# Side-chain requirements for a minibinder against a fungal PBP 2 domain

A binder for this site must cover a broad aromatic surface, pair with the backbone of a β-strand and accommodate the charged residues around them. The target is a Ca3427-like PBP 2 domain-containing protein from Agaricomycetes, possibly a single domain of it.

Target sequence: MPQRDSALTDPLISGIAKGSKAYKLVGSYVTTPLNWAVITGKSSPYNTISDLKGTTIGISRYGSGSQTMAYVMALQQGWPTSELKFQVNNDIRGLIDSVNDGSTSAFMWEWFTTKPFVDAGECRFIGSVPTPWPSWLIAAHPERAPAAELKPFLEALSGYVRVFDKPEKRAADDVAFIKDKFGYPEEDIKAWLKTVGYPQNCTEIPKQVILDTLSVLEKAGFIQRPSGGFDVGEFVNTDVVNLV

Starting 70-residue binder: MSIEELKKPLSIEELYNGFLVALALKNPDLKAASLDDFDSVDELFESDDDEEVIAAIVNGDFVFKVTRKK

All structures and effects are computed rather than measured, with each effect drawn from a comparison of predicted interfaces. Each mutant is built on the best design so far, called the template, and judged against it. Changes always refer to the binder.

## Helix 1 and the end of strand 2

Leu15Ala shortens a helix 1 side chain that lies against target Tyr184 and Trp192. The modelled interface improves greatly, and this mutant becomes the template. The binder shifts so that Ala15 meets target Phe182 and Tyr184, Ile12 reaches target Tyr184 and Asp188, and the Ser11 backbone hydrogen-bonds to target Tyr184. The small methyl group probably lets the helix settle against these rings.

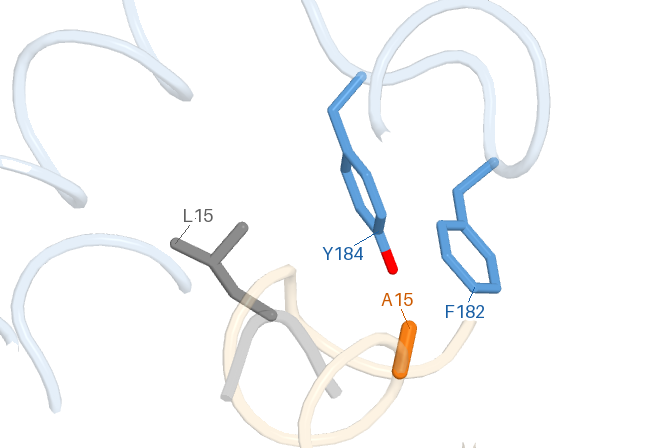
Leu15Ala beside target Phe182 and Tyr184, with the old binder laid onto the new pose, the old side chain gray, the new one orange and target residues blue. Only one of the repeated predictions is pictured each time, with dashes for its possible hydrogen bonds; the text follows the consensus of the predictions, so the two can differ.

Asn59Ser alters a strand 2 residue that rests on target Trp136. Predicted binding is sharply reduced. Ser59 hydrogen-bonds to target Trp136 and the backbone of target Ser135, but the binder moves, and Ala15, Phe19 and Val21 each lose a partner. The local gain seems to be outweighed by poorer seating of helix 1.

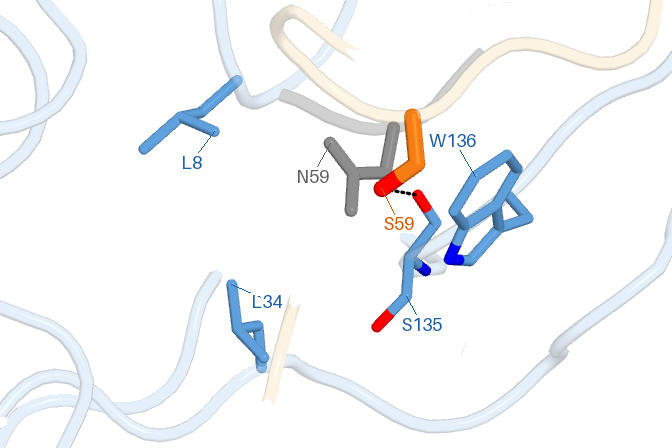
Asn59Ser with target Leu8, Leu34, Ser135 and Trp136.

Ser11Val replaces the loop residue just before helix 1, whose backbone bonds to target Tyr184. The modelled interface deteriorates markedly. Val11 makes no lasting contact, and in the shifted pose Leu10 and Ile12 also leave target Tyr184. Serine often caps the start of a helix, which valine cannot do with its side chain, so the local geometry may be disturbed.

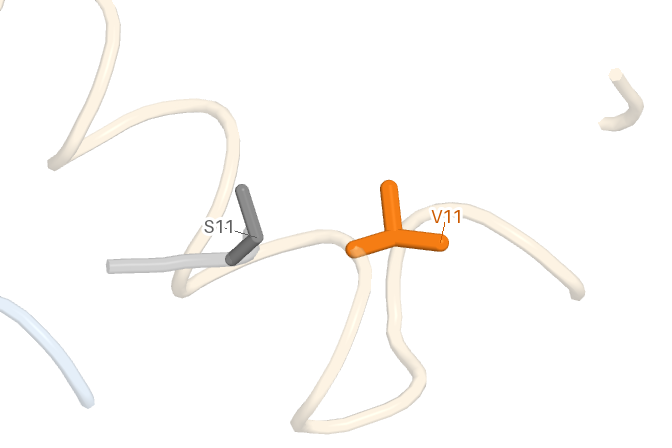
Ser11Val, with the old binder laid onto the new pose and no target residue near enough to draw.

Ala15Leu and Asn59Ser together alter the residues touching target Phe182 and Tyr184 and target Trp136, respectively. This mutant is predicted to bind much worse. Ser59 stays on target Trp136, but the pose changes, Leu15 only grazes target Tyr29, and Ile12 loses target Asp188 and Ile189. The result fits a preference for a small residue at 15, although Ser59 alone is also costly.

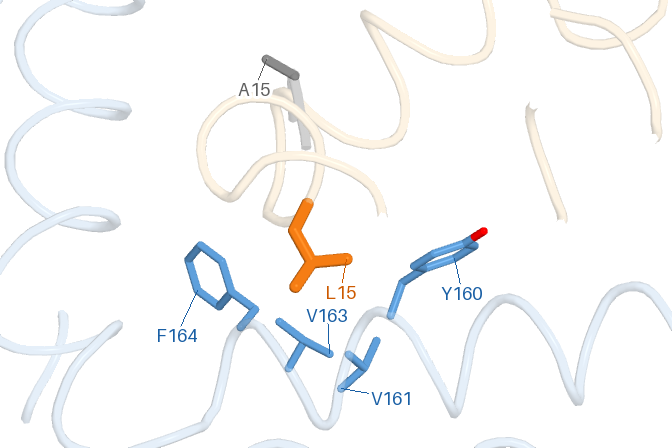
Ala15Leu near target Tyr160, Val161, Val163 and Phe164, with the old binder laid onto the new pose.

## Helix 2, strand 3 and the loops

Val41Phe enlarges a helix 2 residue on target Tyr23, while Phe64Leu removes a strand 3 ring from target Trp136. Predicted binding is reduced. Phe41 keeps target Tyr23 and adds target Leu12, whereas Leu64 falls out of contact and helix 1 loses some packing. The missing ring is a plausible cause, but the two changes are not separated.

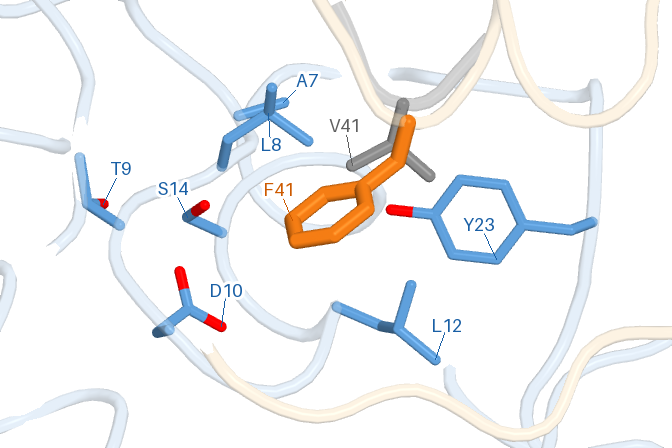
Val41Phe with nearby target residues, including Leu12 and Tyr23.

Leu6Asp and Leu35Asn make two loop residues polar; Leu6 has no stable partner, and Leu35 touches target Thr9. Predicted binding is essentially unchanged, so the template stays. Neither new residue holds a contact, which suggests that these leucines contribute little.

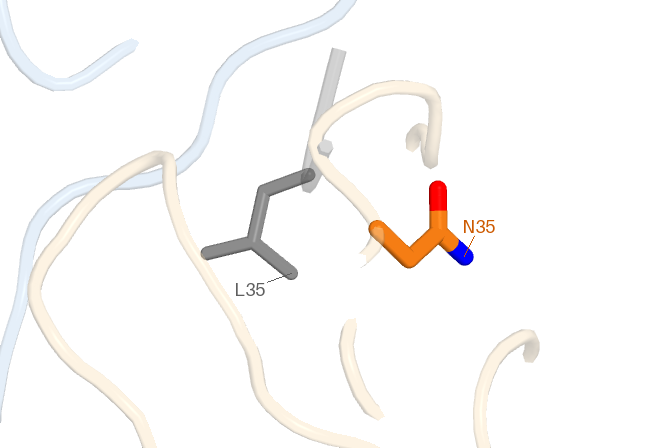
Leu35Asn, with the old binder laid onto the new pose and no target residue within drawing range.

Phe45His changes a helix 2 ring nestled among target Tyr23, Ala139, Ala140 and His141, with a backbone bond to target Arg144. The modelled interface deteriorates severely. His45 retains the backbone bond but packs only against target Ala22. The smaller, more polar imidazole is probably a poor filler for this largely nonpolar pocket.

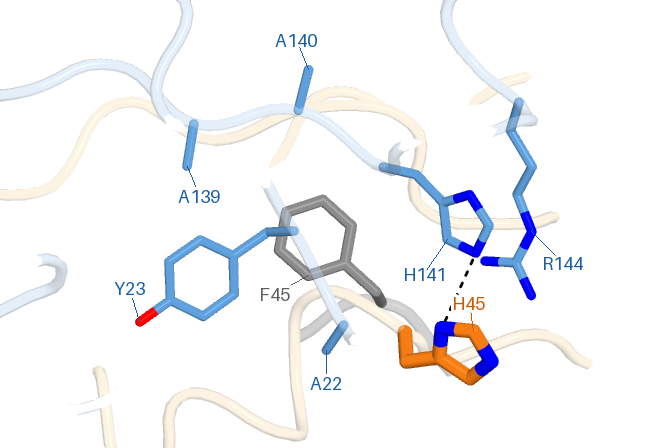
Phe45His with target Ala22, Tyr23, Ala139, Ala140, His141 and Arg144.

Gly60Tyr adds a ring to a loop position that only brushes target Thr9 and Ser135. Predicted binding holds about level, and the change is not kept. Tyr60 lies against target Thr9, Trp36 and Gly65, so there is room for it, but the new contacts do not explain the lack of benefit.

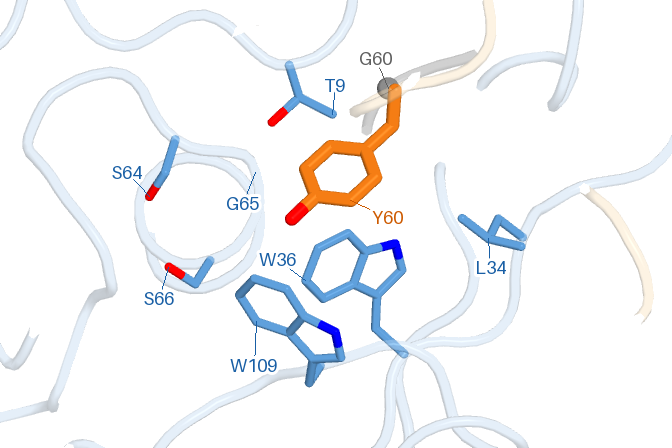
Gly60Tyr with surrounding target residues, including Thr9, Trp36 and Gly65.

Asp42Ile replaces a helix 2 carboxylate that hydrogen-bonds to target Ser20 and lies against target Ala22. The mutant is predicted to bind far worse. No reliable placement of the binder emerges, so new contacts cannot be assigned. Isoleucine has no side-chain hydrogen-bonding group, and a polar anchor may be needed here.

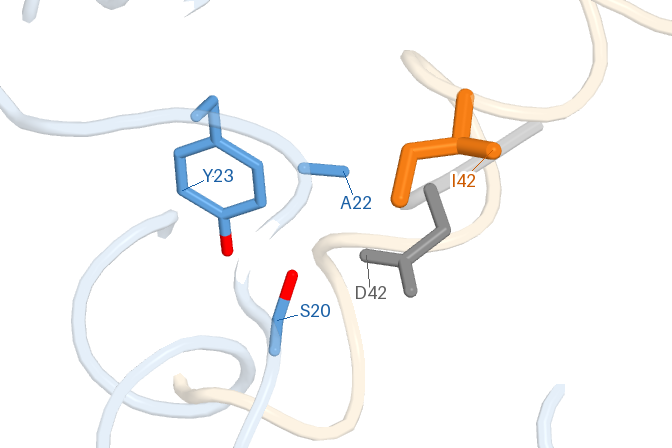
Asp42Ile laid onto the template's pose, beside target Ser20, Ala22 and Tyr23.

## The aromatic surface around helix 1

Glu14Met and Phe62Leu flank target Trp136, which Glu14 of helix 1 grazes and Phe62 of strand 3 packs against. Predicted binding falls steeply. The binder again has no dependable pose. Loss of ring-to-ring packing could be responsible, though neither change is tested alone.

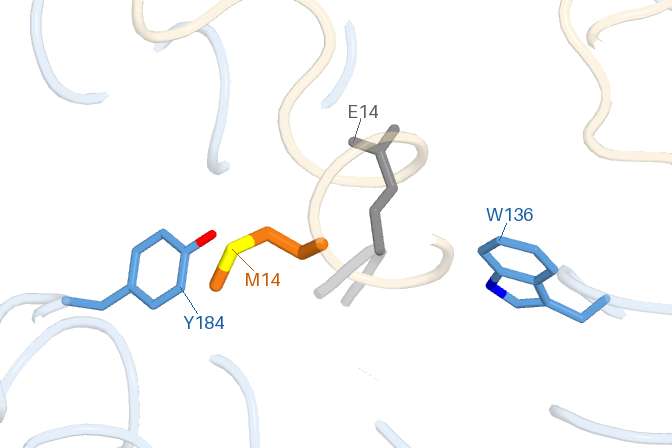
Glu14Met laid onto the template's pose, near target Trp136 and Tyr184.

Phe19Tyr adds a hydroxyl to the helix 1 ring lying on target Phe177, Lys181 and Phe182, and is combined with Asn59Ser at target Trp136. The modelled interface improves, and both changes pass into the template. Tyr19 keeps the same partners, and Ser59 hydrogen-bonds to target Trp136 and the target Ser135 backbone. Elsewhere, Leu20 gains target Tyr160, while Leu35 and Asp61 engage target Arg61. Since Ser59 alone is strongly unfavorable, Tyr19 makes the difference in that background, perhaps by steadying helix 1. Its effect without Ser59 is unknown.

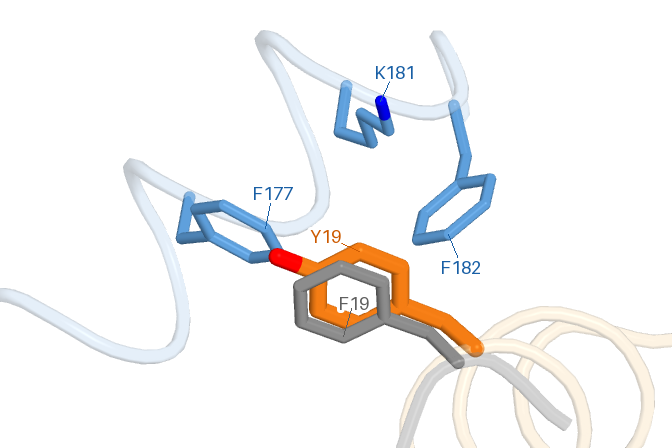
Phe19Tyr against target Phe177, Lys181 and Phe182.

Ala22Leu enlarges a helix 1 residue with no consistent target contact. The mutant is predicted to bind about as well as the template, which is retained. Leu22 also finds no partner, so this position probably lies outside the binding face.

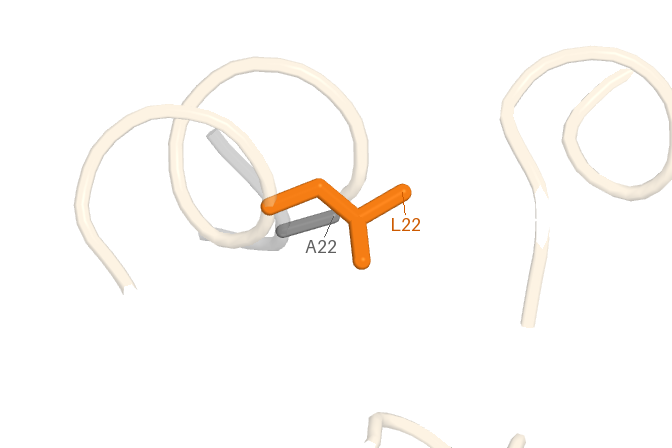
Ala22Leu, with no target residue close enough to show.

Pro9Gly removes a loop ring from target Thr113 and Phe117, and Glu14Gln neutralizes a residue now resting on target Trp136. No appreciable difference in binding is predicted, and neither change is kept. Gly9 loses the proline's contacts, Gln14 stays on target Trp136, and Lys7 picks up target Phe182. The loop may simply rearrange to compensate.

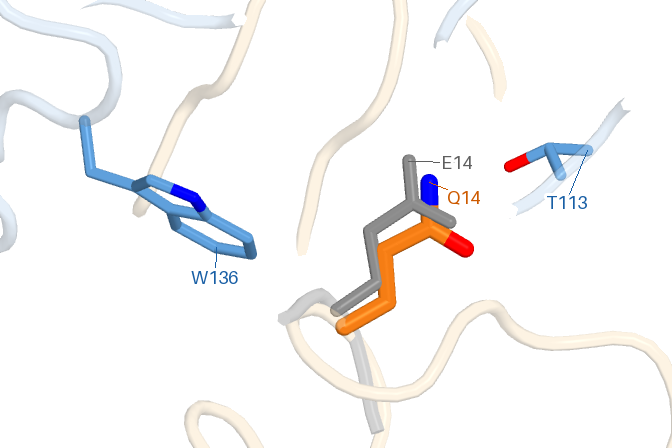
Glu14Gln with target Thr113 and Trp136.

## The strands and their surroundings

Arg68Ile replaces a strand 3 residue that forms a salt bridge with target Glu149 and a hydrogen bond to the backbone of target Arg144. The modelled interface deteriorates. Ile68 only skims target Glu149 and Phe153, and Phe45 loses its hold on target His141 and Arg144. New backbone bonds from Ser47 and Asp49 to target Arg144 apparently cannot replace the long, charged side chain.

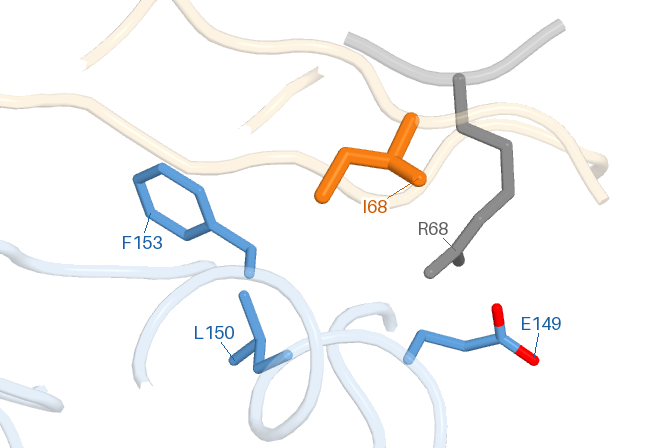
Arg68Ile near target Glu149, Leu150 and Phe153, with the old binder laid onto the new pose.

Pro9Gly, at target Thr113 and Phe117, is next paired with Asp61Ser. Asp61, in a loop, forms a salt bridge with target Arg61, touches target Ser64 and bonds to the target Gly65 backbone. Predicted binding is about the same, and the template stands. Gly9 has no partner, and Ser61 merely grazes target Leu8. This salt bridge appears dispensable, possibly because it is exposed to water.

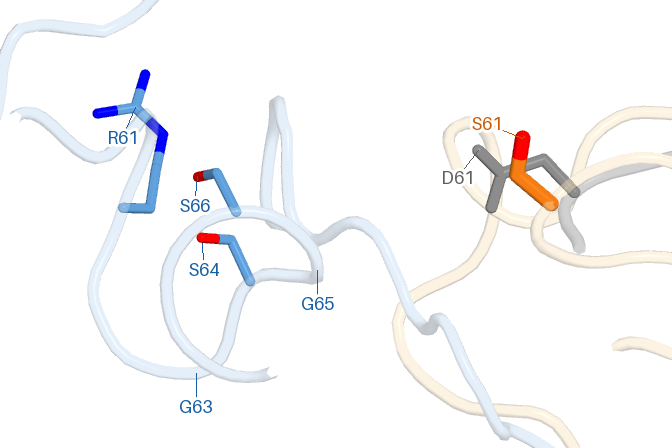
Asp61Ser with target Arg61, Gly63, Ser64, Gly65 and Ser66.

Leu20Phe enlarges a helix 1 residue on target Tyr160, while Ile57Arg puts a charge into strand 2 against target Tyr29, Trp136 and Ile138. Predicted binding is greatly reduced. Phe20 keeps target Tyr160 and adds target Phe164, but Arg57 retains only target Trp136. A charge in this hydrophobic patch is the likelier cause, although Phe20 cannot be excluded.

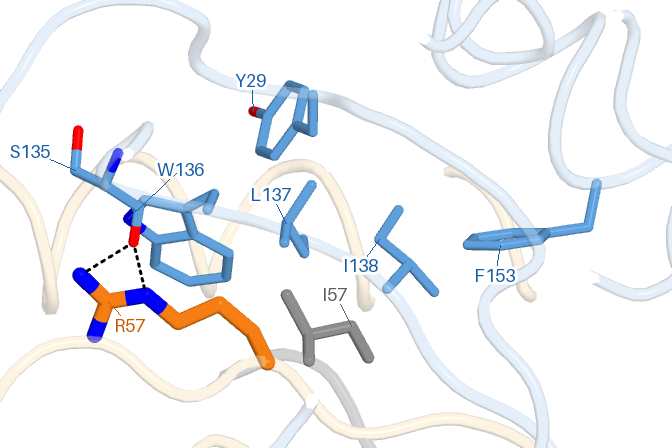
Ile57Arg with neighboring target residues, including Tyr29, Trp136 and Ile138.

## Acidic residues in helix 1 and the central loop

Glu14Gln alone removes the charge from the residue resting on target Trp136. Predicted binding is effectively unchanged, and the template keeps Glu14. Gln14 makes the same contact, suggesting that the charge matters little.

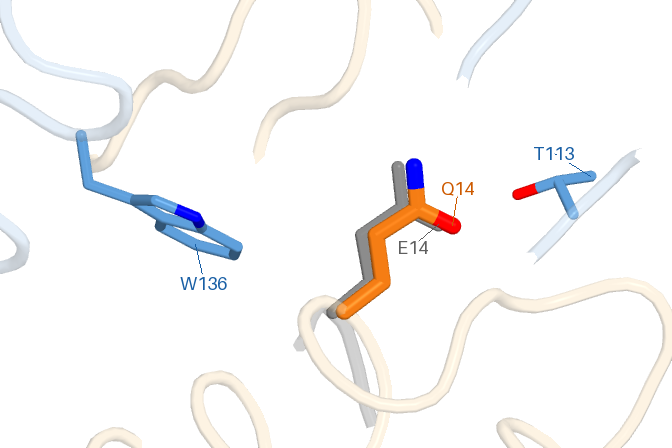
Glu14Gln beside target Thr113 and Trp136.

Asp36Pro replaces a loop residue that hydrogen-bonds to target Ser60 and forms a salt bridge with target Arg61. The mutant is predicted to bind worse. Pro36 has no persistent contact, and Ser11 and Ile57 lose target Thr113 and Tyr29, respectively. Both the missing carboxylate and proline's constraint on the backbone could contribute.

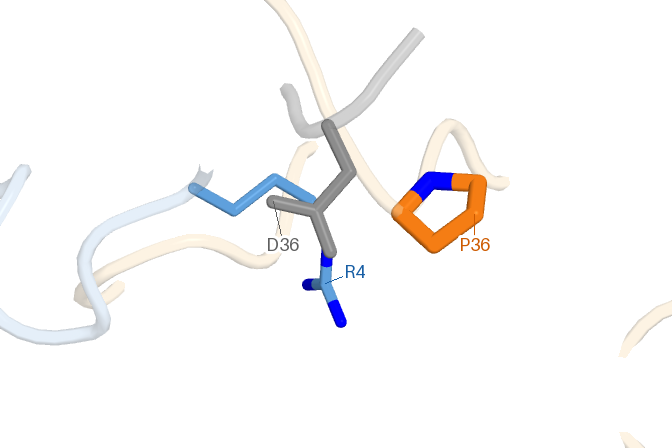
Asp36Pro near target Arg4, with the old binder laid onto the new pose.

## What the target wants from a binder

The best design carries Leu15Ala, Phe19Tyr and Asn59Ser. It has a confidently modelled interface and is predicted to bind far better than the starting design.

Final sequence: MSIEELKKPLSIEEAYNGYLVALALKNPDLKAASLDDFDSVDELFESDDDEEVIAAIVSGDFVFKVTRKK

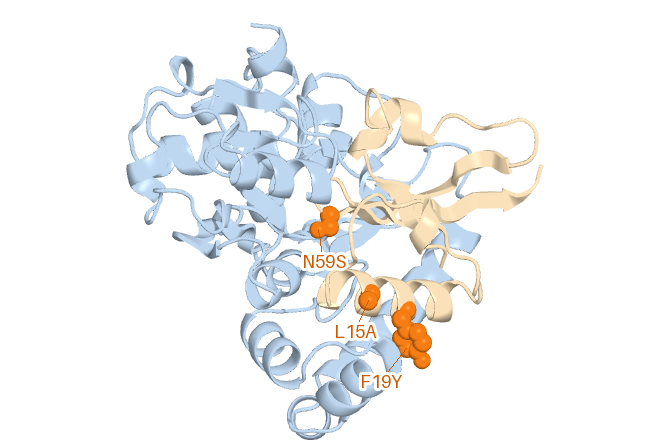
The final complex, with the target pale blue, the binder pale orange and side chains that differ from the start as orange spheres.

The predictions favor a helix 1 seated closely on the target's aromatic surface. That means serine at binder position 11, a small residue at 15 against target Phe182 and Tyr184, and tyrosine at 19 on target Phe177, Lys181 and Phe182. Ser59 is favored only in company with Tyr19.

In the model, strand 2 pairs with the target backbone from Leu137 to His141. Nearby, the predictions favor a nonpolar ring at binder position 45 by target Tyr23 and Ala139. Hydrophobic Ile57 and aromatic Phe62 and Phe64 around target Trp136 also seem worth keeping, although that evidence comes from paired changes.

The favored polar anchors are Asp42 at target Ser20, Asp36 at target Ser60 and Arg61, and Arg68 at target Glu149. Binder positions 6, 9, 14, 22, 35, 60 and 61 accept at least one substitution with little predicted effect. The predictions argue against bulk at 15, valine at 11, histidine at 45, nonpolar replacements for the polar anchors and, less certainly, a charge at 57.